Designing a minibinder against PtsN

The chemical problem at this site is how to cover a hydrophobic patch hemmed in by arginines and lysines, whose charges need either water or a suitable partner. The target was the PTS IIA-like nitrogen-regulatory protein PtsN from Fusobacteriia, and the binder was a 94-residue minibinder. Every structure, and every verdict on whether binding rose, fell or held, came from computation rather than measurement.

Target sequence: MINYLTSKLLTVVDGEKNKEEVIGLLADMASENSDAVENKELFLERLFQREEVGTTGIGMGIVVPHARCESLNKIVIAVALLKNPIEFNTPDGVDAKLVILVGAPKNNNKEYLDLLAKIARKFRYKEYRENILEASNKEELIEALSGI

Starting binder: DDDDDDDETEEVFEEVIKFVIYIVKGLFKYNSKQYSMMMMFLIFDAIEIFREELEEVEEEEEEEEEEEEEEEELEDAASEFIEDILMIFIEVLQ

This is the structural model for those sequences.
């Protein structure tokens, strides 16, 4: 996870936003701050299609909206910490505070699945989860994520 | 020595199965709501990719009986995989 992140792919969101606005913000960040996304509109379509299949939440305020997309040329990750948690159709009913967007090309399935599994397993550990969710600014968020 | 194309398809198939088996074993070992949520998060994506890879193998078939036998073996393995997953879900949900 840390190998995919730069400071430009991390943000702390202070205003009120809904699920669609947060996904859009992160897709914009991925498209503007990396060379992975060749067609942002198609990537957004794939992200919303995946959200309709079933939850992308792993519980305890953490959601991982994700999709494979024909117009991505490599894996990209963008992260938002929401100061105002939002409804995100999570399996435990806990509003989303940490949003980890993952995009991947259609020809990189092993790396994609392995990445999703590592994210889910890592956030099983309470100490890592709490350190990240308690961050109050971007610097604290970067430091907390360095352990993933 | 087999073809390089077959190696790539088998590698993806094996990784999908290994990935799902790993998640399911975690469910049994730790039997928690957190693991159930993580399993639901991951299993749909794994199954979707597996189905697409199986369909691609079927579409690339051009040889006669040997390709047909490989396709049937893959379809049988996919069906057993799905049945194994369903049996585990039933056991966990009881």
């Amino acid at each position: 996870m840390i190998n995919y992140l730069t400071s430009k792919l991390l943000t702390v969101v202070d205003g009120e936003k809904n699920k669609e606005e947060v996904i859009g913000l992160l897709a914009d960040m991925a498209s503007e701050n990396s060379d992975a996304v060749e067609n942002k509109e198609l990537f957004l379509e794939r992200l919303f299609q995946r959200e309709e299949v079933g939850t992308t939440g792993i519980g305890m305020g953490i959601v991982v909206p994700h999709a494979r997309c024909e117009s991505l040329n490599k894996i990209v990750i963008a992260v938002a910490l929401l100061k105002n948690p939002i409804e995100f159709n999570t399996p435990d009913g806990v509003d989303a505070k940490l949003v980890i967007l993952v995009g991947a090309p259609k020809n990189n399935n092993k790396e994609y699945l392995d990445l999703l599994a590592k994210i889910a397993r890592k956030f099983r550990y309470k100490e890592y989860r709490e350190n990240i969710l308690e961050a109050s600014n971007k610097e604290e968020l970067i430091e907390a994520l360095s352990g993933i | 020595d087999d073809d390089d194309d077959d190696d790539e398809t088998e590698e993806v198939f094996e990784e999908v199965i290994k990935f799902v088996i790993y998640i399911v074993k975690g469910l049994f070992k730790y039997n928690s709501k957190q693991y159930s949520m993580m399993m639901m998060f991951l299993i749909f994506d794994a199954i979707e990719i597996f189905r697409e890879e199986l369909e691609e193998v079927e579409e690339e078939e051009e040889e006669e009986e040997e390709e047909e036998e490989e396709e049937e073996e893959l379809e049988d393995a996919a069906s057993e995989f799905i049945e194994d997953i369903l049996m585990i879900f039933i056991e966990v949900l009881q």

The starting binder worked mainly through helix 3, with M38, F41, L42 and I49 providing packing and D45 and E52 pairing with target R50 and R68. Each step applied one or more swaps to the parent, meaning the best design up to that point.

Step 1, I49Q, was predicted to destabilize the complex. Binder I49 had rested against target R68, N109, Y112 and L113, and with glutamine there the binder could not be placed reliably. A polar amide probably made a poor substitute for a branched hydrocarbon beside those leucine and tyrosine side chains.

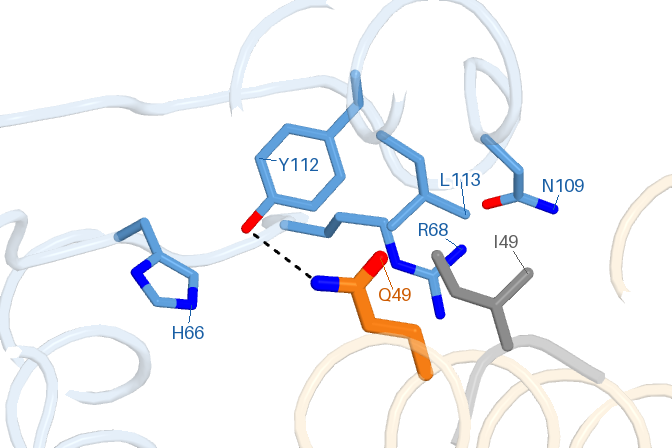
Binder I49Q beside target R68, N109, Y112 and L113, with the old side chain gray, the new one orange and target residues blue. Each close-up shows one of several predicted models, with close polar atoms joined by dashes; only those that persist from model to model count as bonds in the text.

With step 2, Y22K+M37R+D45E, modelled binding deteriorated. In the parent, Y22 on helix 2 had hydrogen-bonded to target R121, M37 had touched target G59, P91 and D92, and D45 had engaged target R50 and H66. The variant gave no dependable bound structure, so the loss could not be pinned on any one swap.

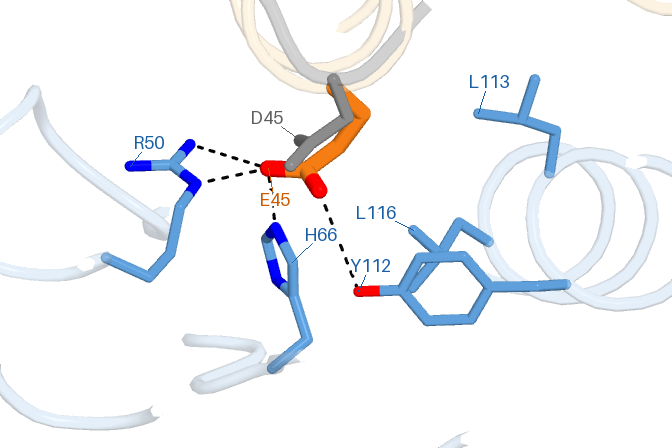
Binder D45E with target R50, H66 and L116.

Step 3, L42H+E52Q, decreased predicted affinity. Binder L42 had sat against target L116 and A117, while E52 had formed a salt bridge with target R68. The new contacts were uncertain, but putting a polar ring on a greasy surface and neutralizing the acid were both plausible costs.

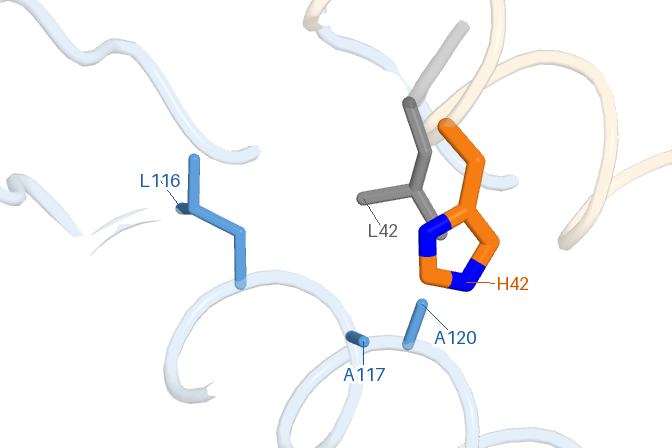
Binder L42H with target L116, A117 and A120.

Step 4, Y35D, stabilized the modelled complex and became the parent. The tyrosine on helix 3 had merely leaned on target R124, whereas aspartate formed a salt bridge with it, which likely suited the arginine better. On helix 4, binder D84 and M87 also gained contact with target L113, and M87 with target D114, although binder Q34 lost its packing and hydrogen bond with target R124.

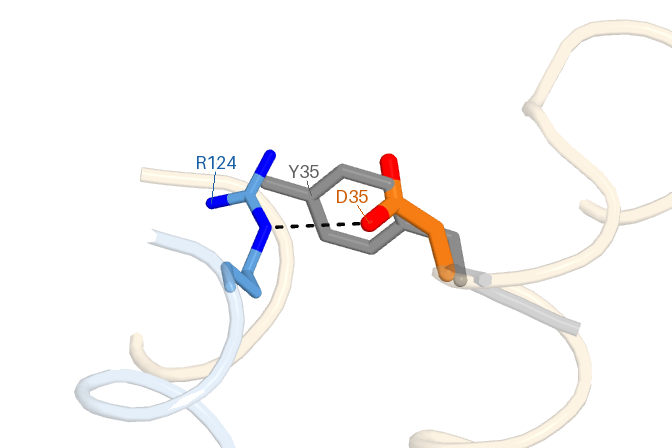
Binder Y35D with target R124.

For step 5, Q34L+I49R, predicted binding deteriorated sharply. Binder Q34 had only grazed the target, while I49 had lain against target R68, N109 and L113. No convincing complex emerged. A new positive charge beside target R68 was the obvious suspect, though the swaps were not separated.

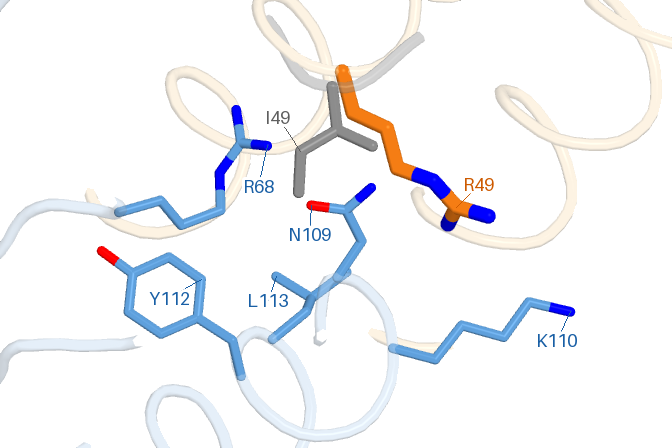
Binder I49R with target R68, N109, K110 and L113.

Step 6, M37R+D84Y+E91V, increased computed affinity, and all three swaps were carried forward. Binder R37 kept the contact with target P91 and D92. On helix 4, Y84 traded a salt bridge to target K110 for packing across N109, K110 and L113. Binder V91 still touched target A117 and K118, giving up a salt bridge to R121 but removing a negative charge near D114. Binder Q34 also gained a hydrogen bond to the backbone of target I58, and binder V92 reached target A117. Broader packing and less repulsion may together have outweighed the lost ion pairs.

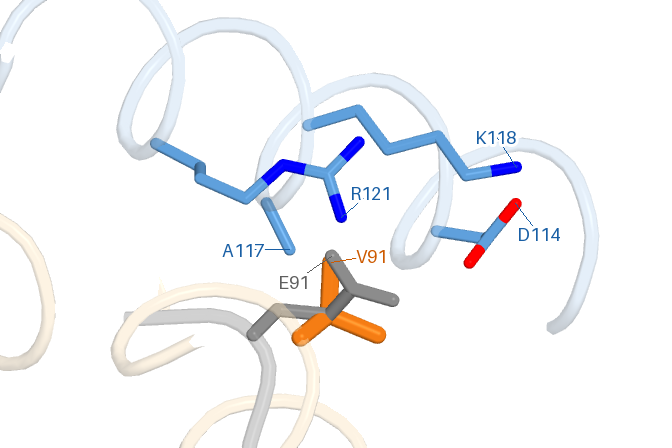
Binder E91V with target D114, A117, K118 and R121.

Step 7, Q34L+D45E+I49V, was expected to destabilize the complex. Binder L34 lost the glutamine's hold on target I58 and M60. Binder E45 kept its bonds to target R50 and H66, and V49 touched the same residues as the isoleucine had. Position 34 showed the clearest loss, but the smaller valine could also have contributed.

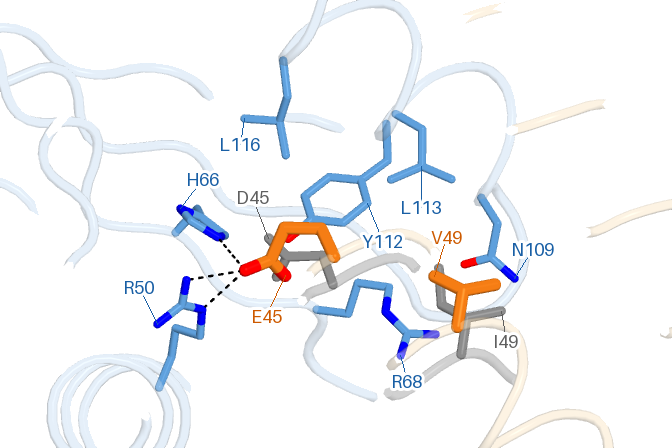
Binder D45E and I49V with target R50, H66, R68, N109 and L113.

After step 8, R37F, predicted binding stayed about the same, and the parent kept R37. Both side chains lay against the target loop at P91 and D92, as methionine had earlier. That contact seemed fairly indifferent to side-chain chemistry.

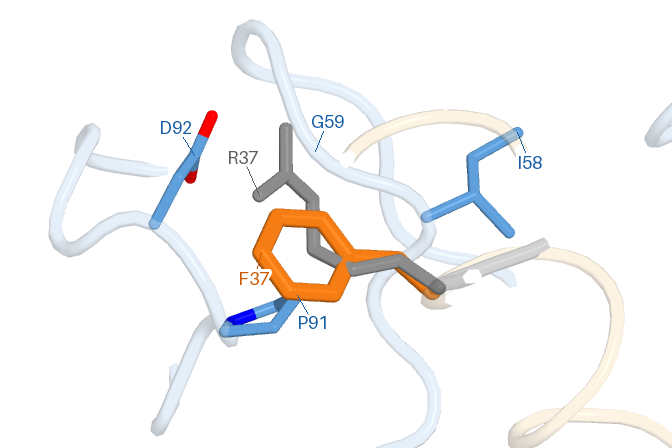
Binder R37F with target I58, G59, P91 and D92.

Step 9, E52I, greatly decreased modelled affinity. Binder E52 had formed salt bridges with target R68 and K106, whereas isoleucine only brushed R68. New contact between binder F41 and target L116 did not compensate, suggesting that this basic edge needed an acidic partner.

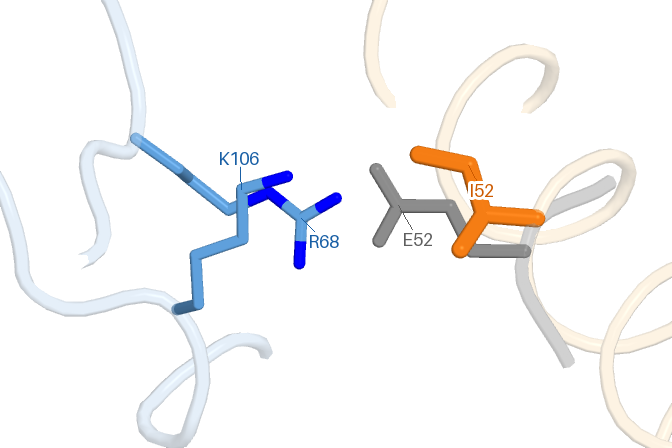
Binder E52I with target R68 and K106.

Step 10, L42V+E52D, was predicted to stabilize the complex and became the parent. Binder V42 kept target L116 and A117 and added L113, while D52 held the salt bridge to target R68 but let go of K106. Binder F41 and D45 gained contact with target L116, and binder A46 with target L113. The shorter side chains may have let helix 3 settle closer, though neither swap could be credited alone.

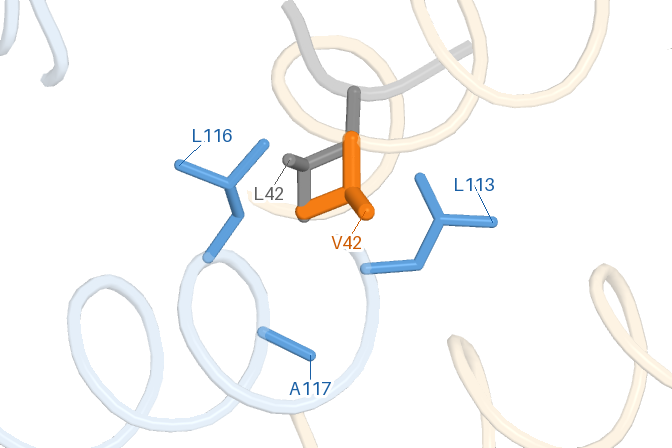
Binder L42V with target L113, L116 and A117.

With step 11, D35S+F41V+E48K, computed binding deteriorated badly, leaving no trustworthy bound arrangement. Binder F41 had nestled among target T56, I58, V64, H66 and L116, a pocket that valine probably underfilled. The other swaps removed the acid paired with target R124 and put a lysine near target R68, so any of the three could have hurt.

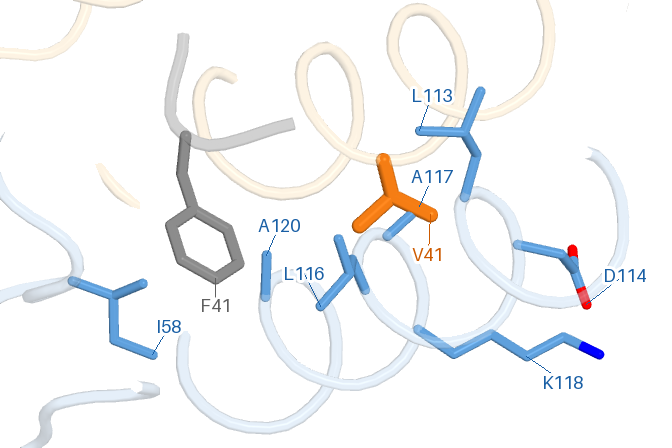
Binder F41V, with the variant laid onto the parent's pose, beside target I58, L116, A117 and A120.

Step 12, F41Y+V92M, decreased predicted affinity by a wide margin. The binder again lacked a reliable placement. Tyrosine added a hydroxyl where binder F41 had occupied a largely nonpolar pocket, and methionine lengthened a side chain that had fitted against target A117. Burial of a polar group or crowding could have been responsible.

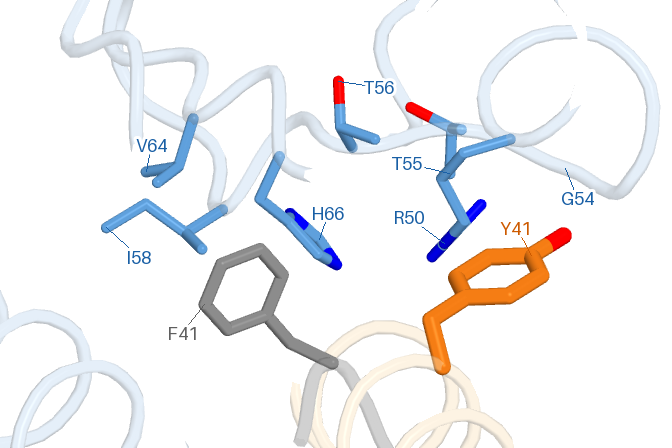
Binder F41Y with target T56, I58, V64 and H66.

Step 13, A46M, strongly destabilized the computed complex. Methionine still touched target L113, but binder V42 lost target L113 and A117, and binder M87 also lost L113. New contacts elsewhere, including a salt bridge from binder E48 to target R68, did not rescue it. The larger side chain seemed to wedge its neighbors off the target helix.

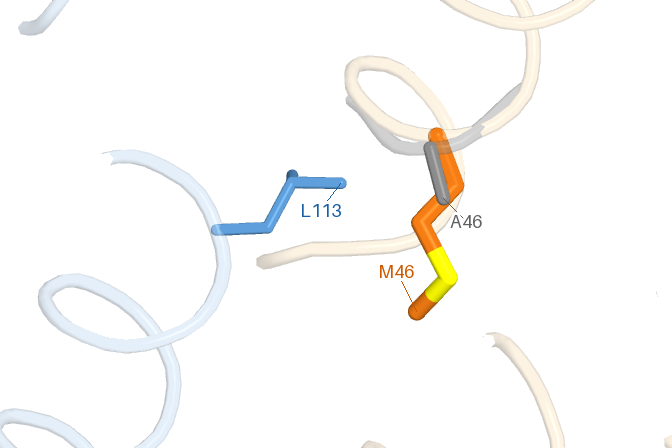
Binder A46M with target L113.

For step 14, E53K+Y84F+V92N, modelled binding deteriorated steeply. Binder K53 lost a faint contact with target N109, F84 kept target L113 but lost K110, and N92 kept its backbone hydrogen bond to target R124 but left A117. Binder M87 and V91 also lost packing. Despite some gains elsewhere, helix 4 appeared to have loosened its grip.

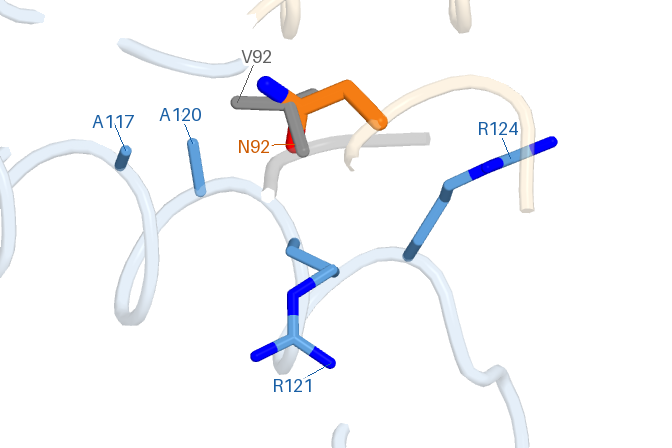
Binder V92N with target A117, A120, R121 and R124.

Step 15, Q34E+A46L+D52S, greatly decreased expected affinity. Binder E34 gained a salt bridge with target R129, but S52 gave up the one with target R68. Binder L46 stayed on target L113 while binder V42 lost it. The echoes of E52I and A46M suggested that lost charge pairing and crowding outweighed the gain.

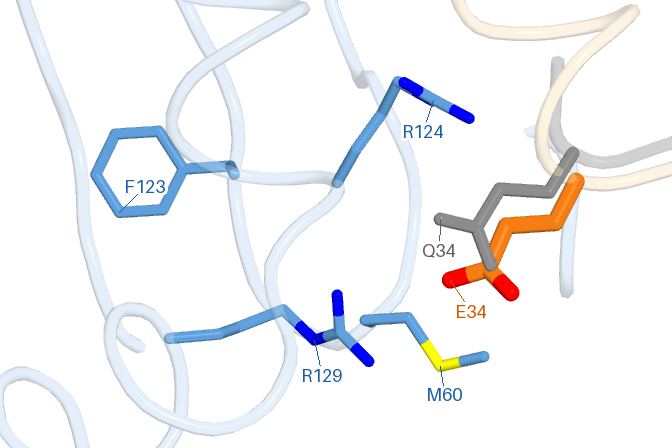
Binder Q34E with target M60, F123, R124 and R129.

Step 16, M38L+D45E, left the predicted stability of the complex about unchanged and was not kept. Binder L38 retained target A120 and R124 and exchanged F123 for I58. Binder E45 preserved the bonds to target R50 and H66, although binder F41 slipped off target T56. Either acid seemed workable here, making D45E a less likely culprit in steps 2 and 7.

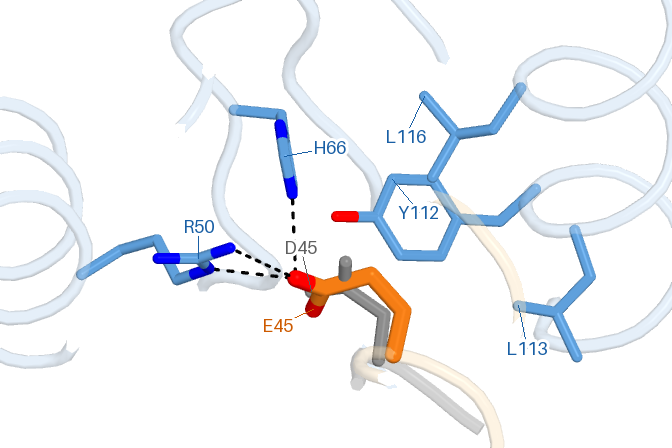
Binder D45E with target R50, H66, Y112 and L116.

With step 17, E53K+M87V+L93F, predicted binding deteriorated severely. Binder V87 no longer reached target L113 and D114, K53 made no lasting contact, and F93 skimmed target R124 as leucine had. Binder V42 also lost target L113, and binder Q94 lost its backbone hydrogen bond to target Y125. The shorter reach at position 87 was a likely contributor, though it was not isolated.

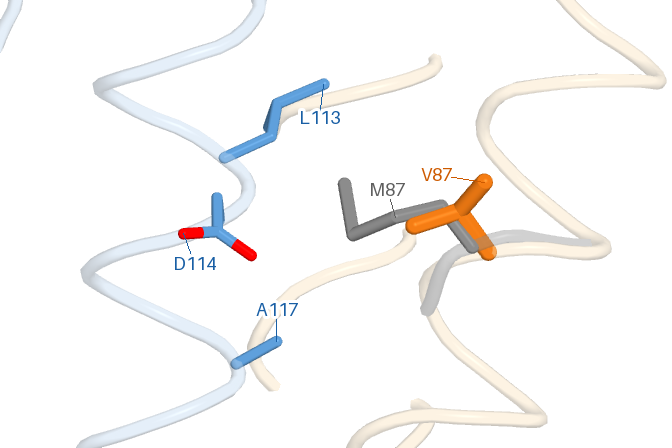
Binder M87V with target L113, D114 and A117.

Step 18, D35H+L93Q, decreased computed affinity. Binder H35 hydrogen-bonded to target R124 and rested against it, but the salt bridge was gone, while Q93 stayed at the fringe. Together with Y35D, this suggested that the arginine preferred an opposite charge to an aromatic ring.

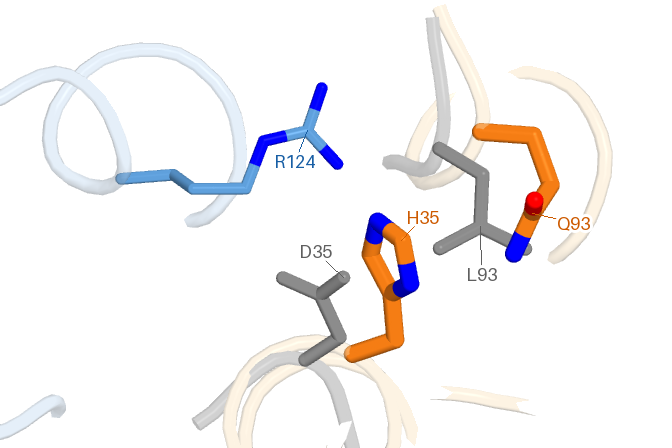
Binder D35H and L93Q with target R124.

The best design overall came from step 10 and carried Y35D+M37R+L42V+E52D+D84Y+E91V. It was predicted to bind far better than the start, with a confidently modelled interface.

Final binder: DDDDDDDETEEVFEEVIKFVIYIVKGLFKYNSKQDSRMMMFVIFDAIEIFRDELEEVEEEEEEEEEEEEEEEELEDAASEFIEYILMIFIVVLQ

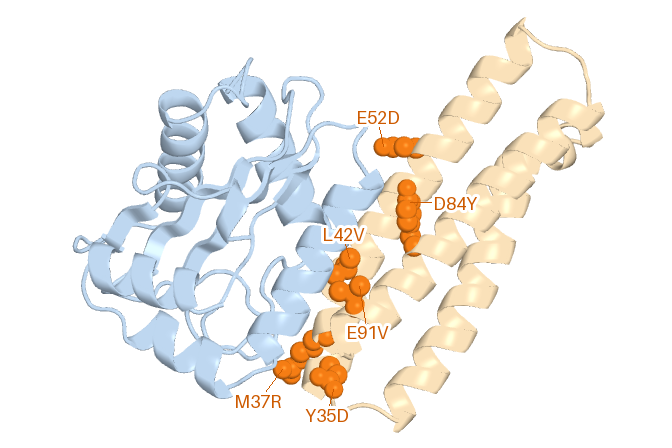
The whole final complex, with the target pale blue, the binder pale orange and side chains that differ from the start as orange spheres.

The predictions favored a snug nonpolar core with acids placed against the target's arginines. On binder helix 3, that meant aspartate at 35 for target R124, either acid at 45 for target R50 and H66, and an acid at 52 for target R68. The favored core had binder F41 in the pocket around target I58 and V64, an aliphatic residue at 38, and V42, A46 and I49 around target L113. On helix 4, binder Y84, M87, V91 and V92 covered the target helix from K110 to K118, although these were only tested in combinations. Binder position 37 was permissive.

The clearest things to avoid, judging by the single-swap predictions, were bulk at binder position 46, a polar residue at 49 and loss of the acid at 52. Combined swaps also argued for leaving binder F41 and the helix 4 packing alone, since variants that disturbed the core were predicted to bind worse even when they gained a salt bridge at the rim.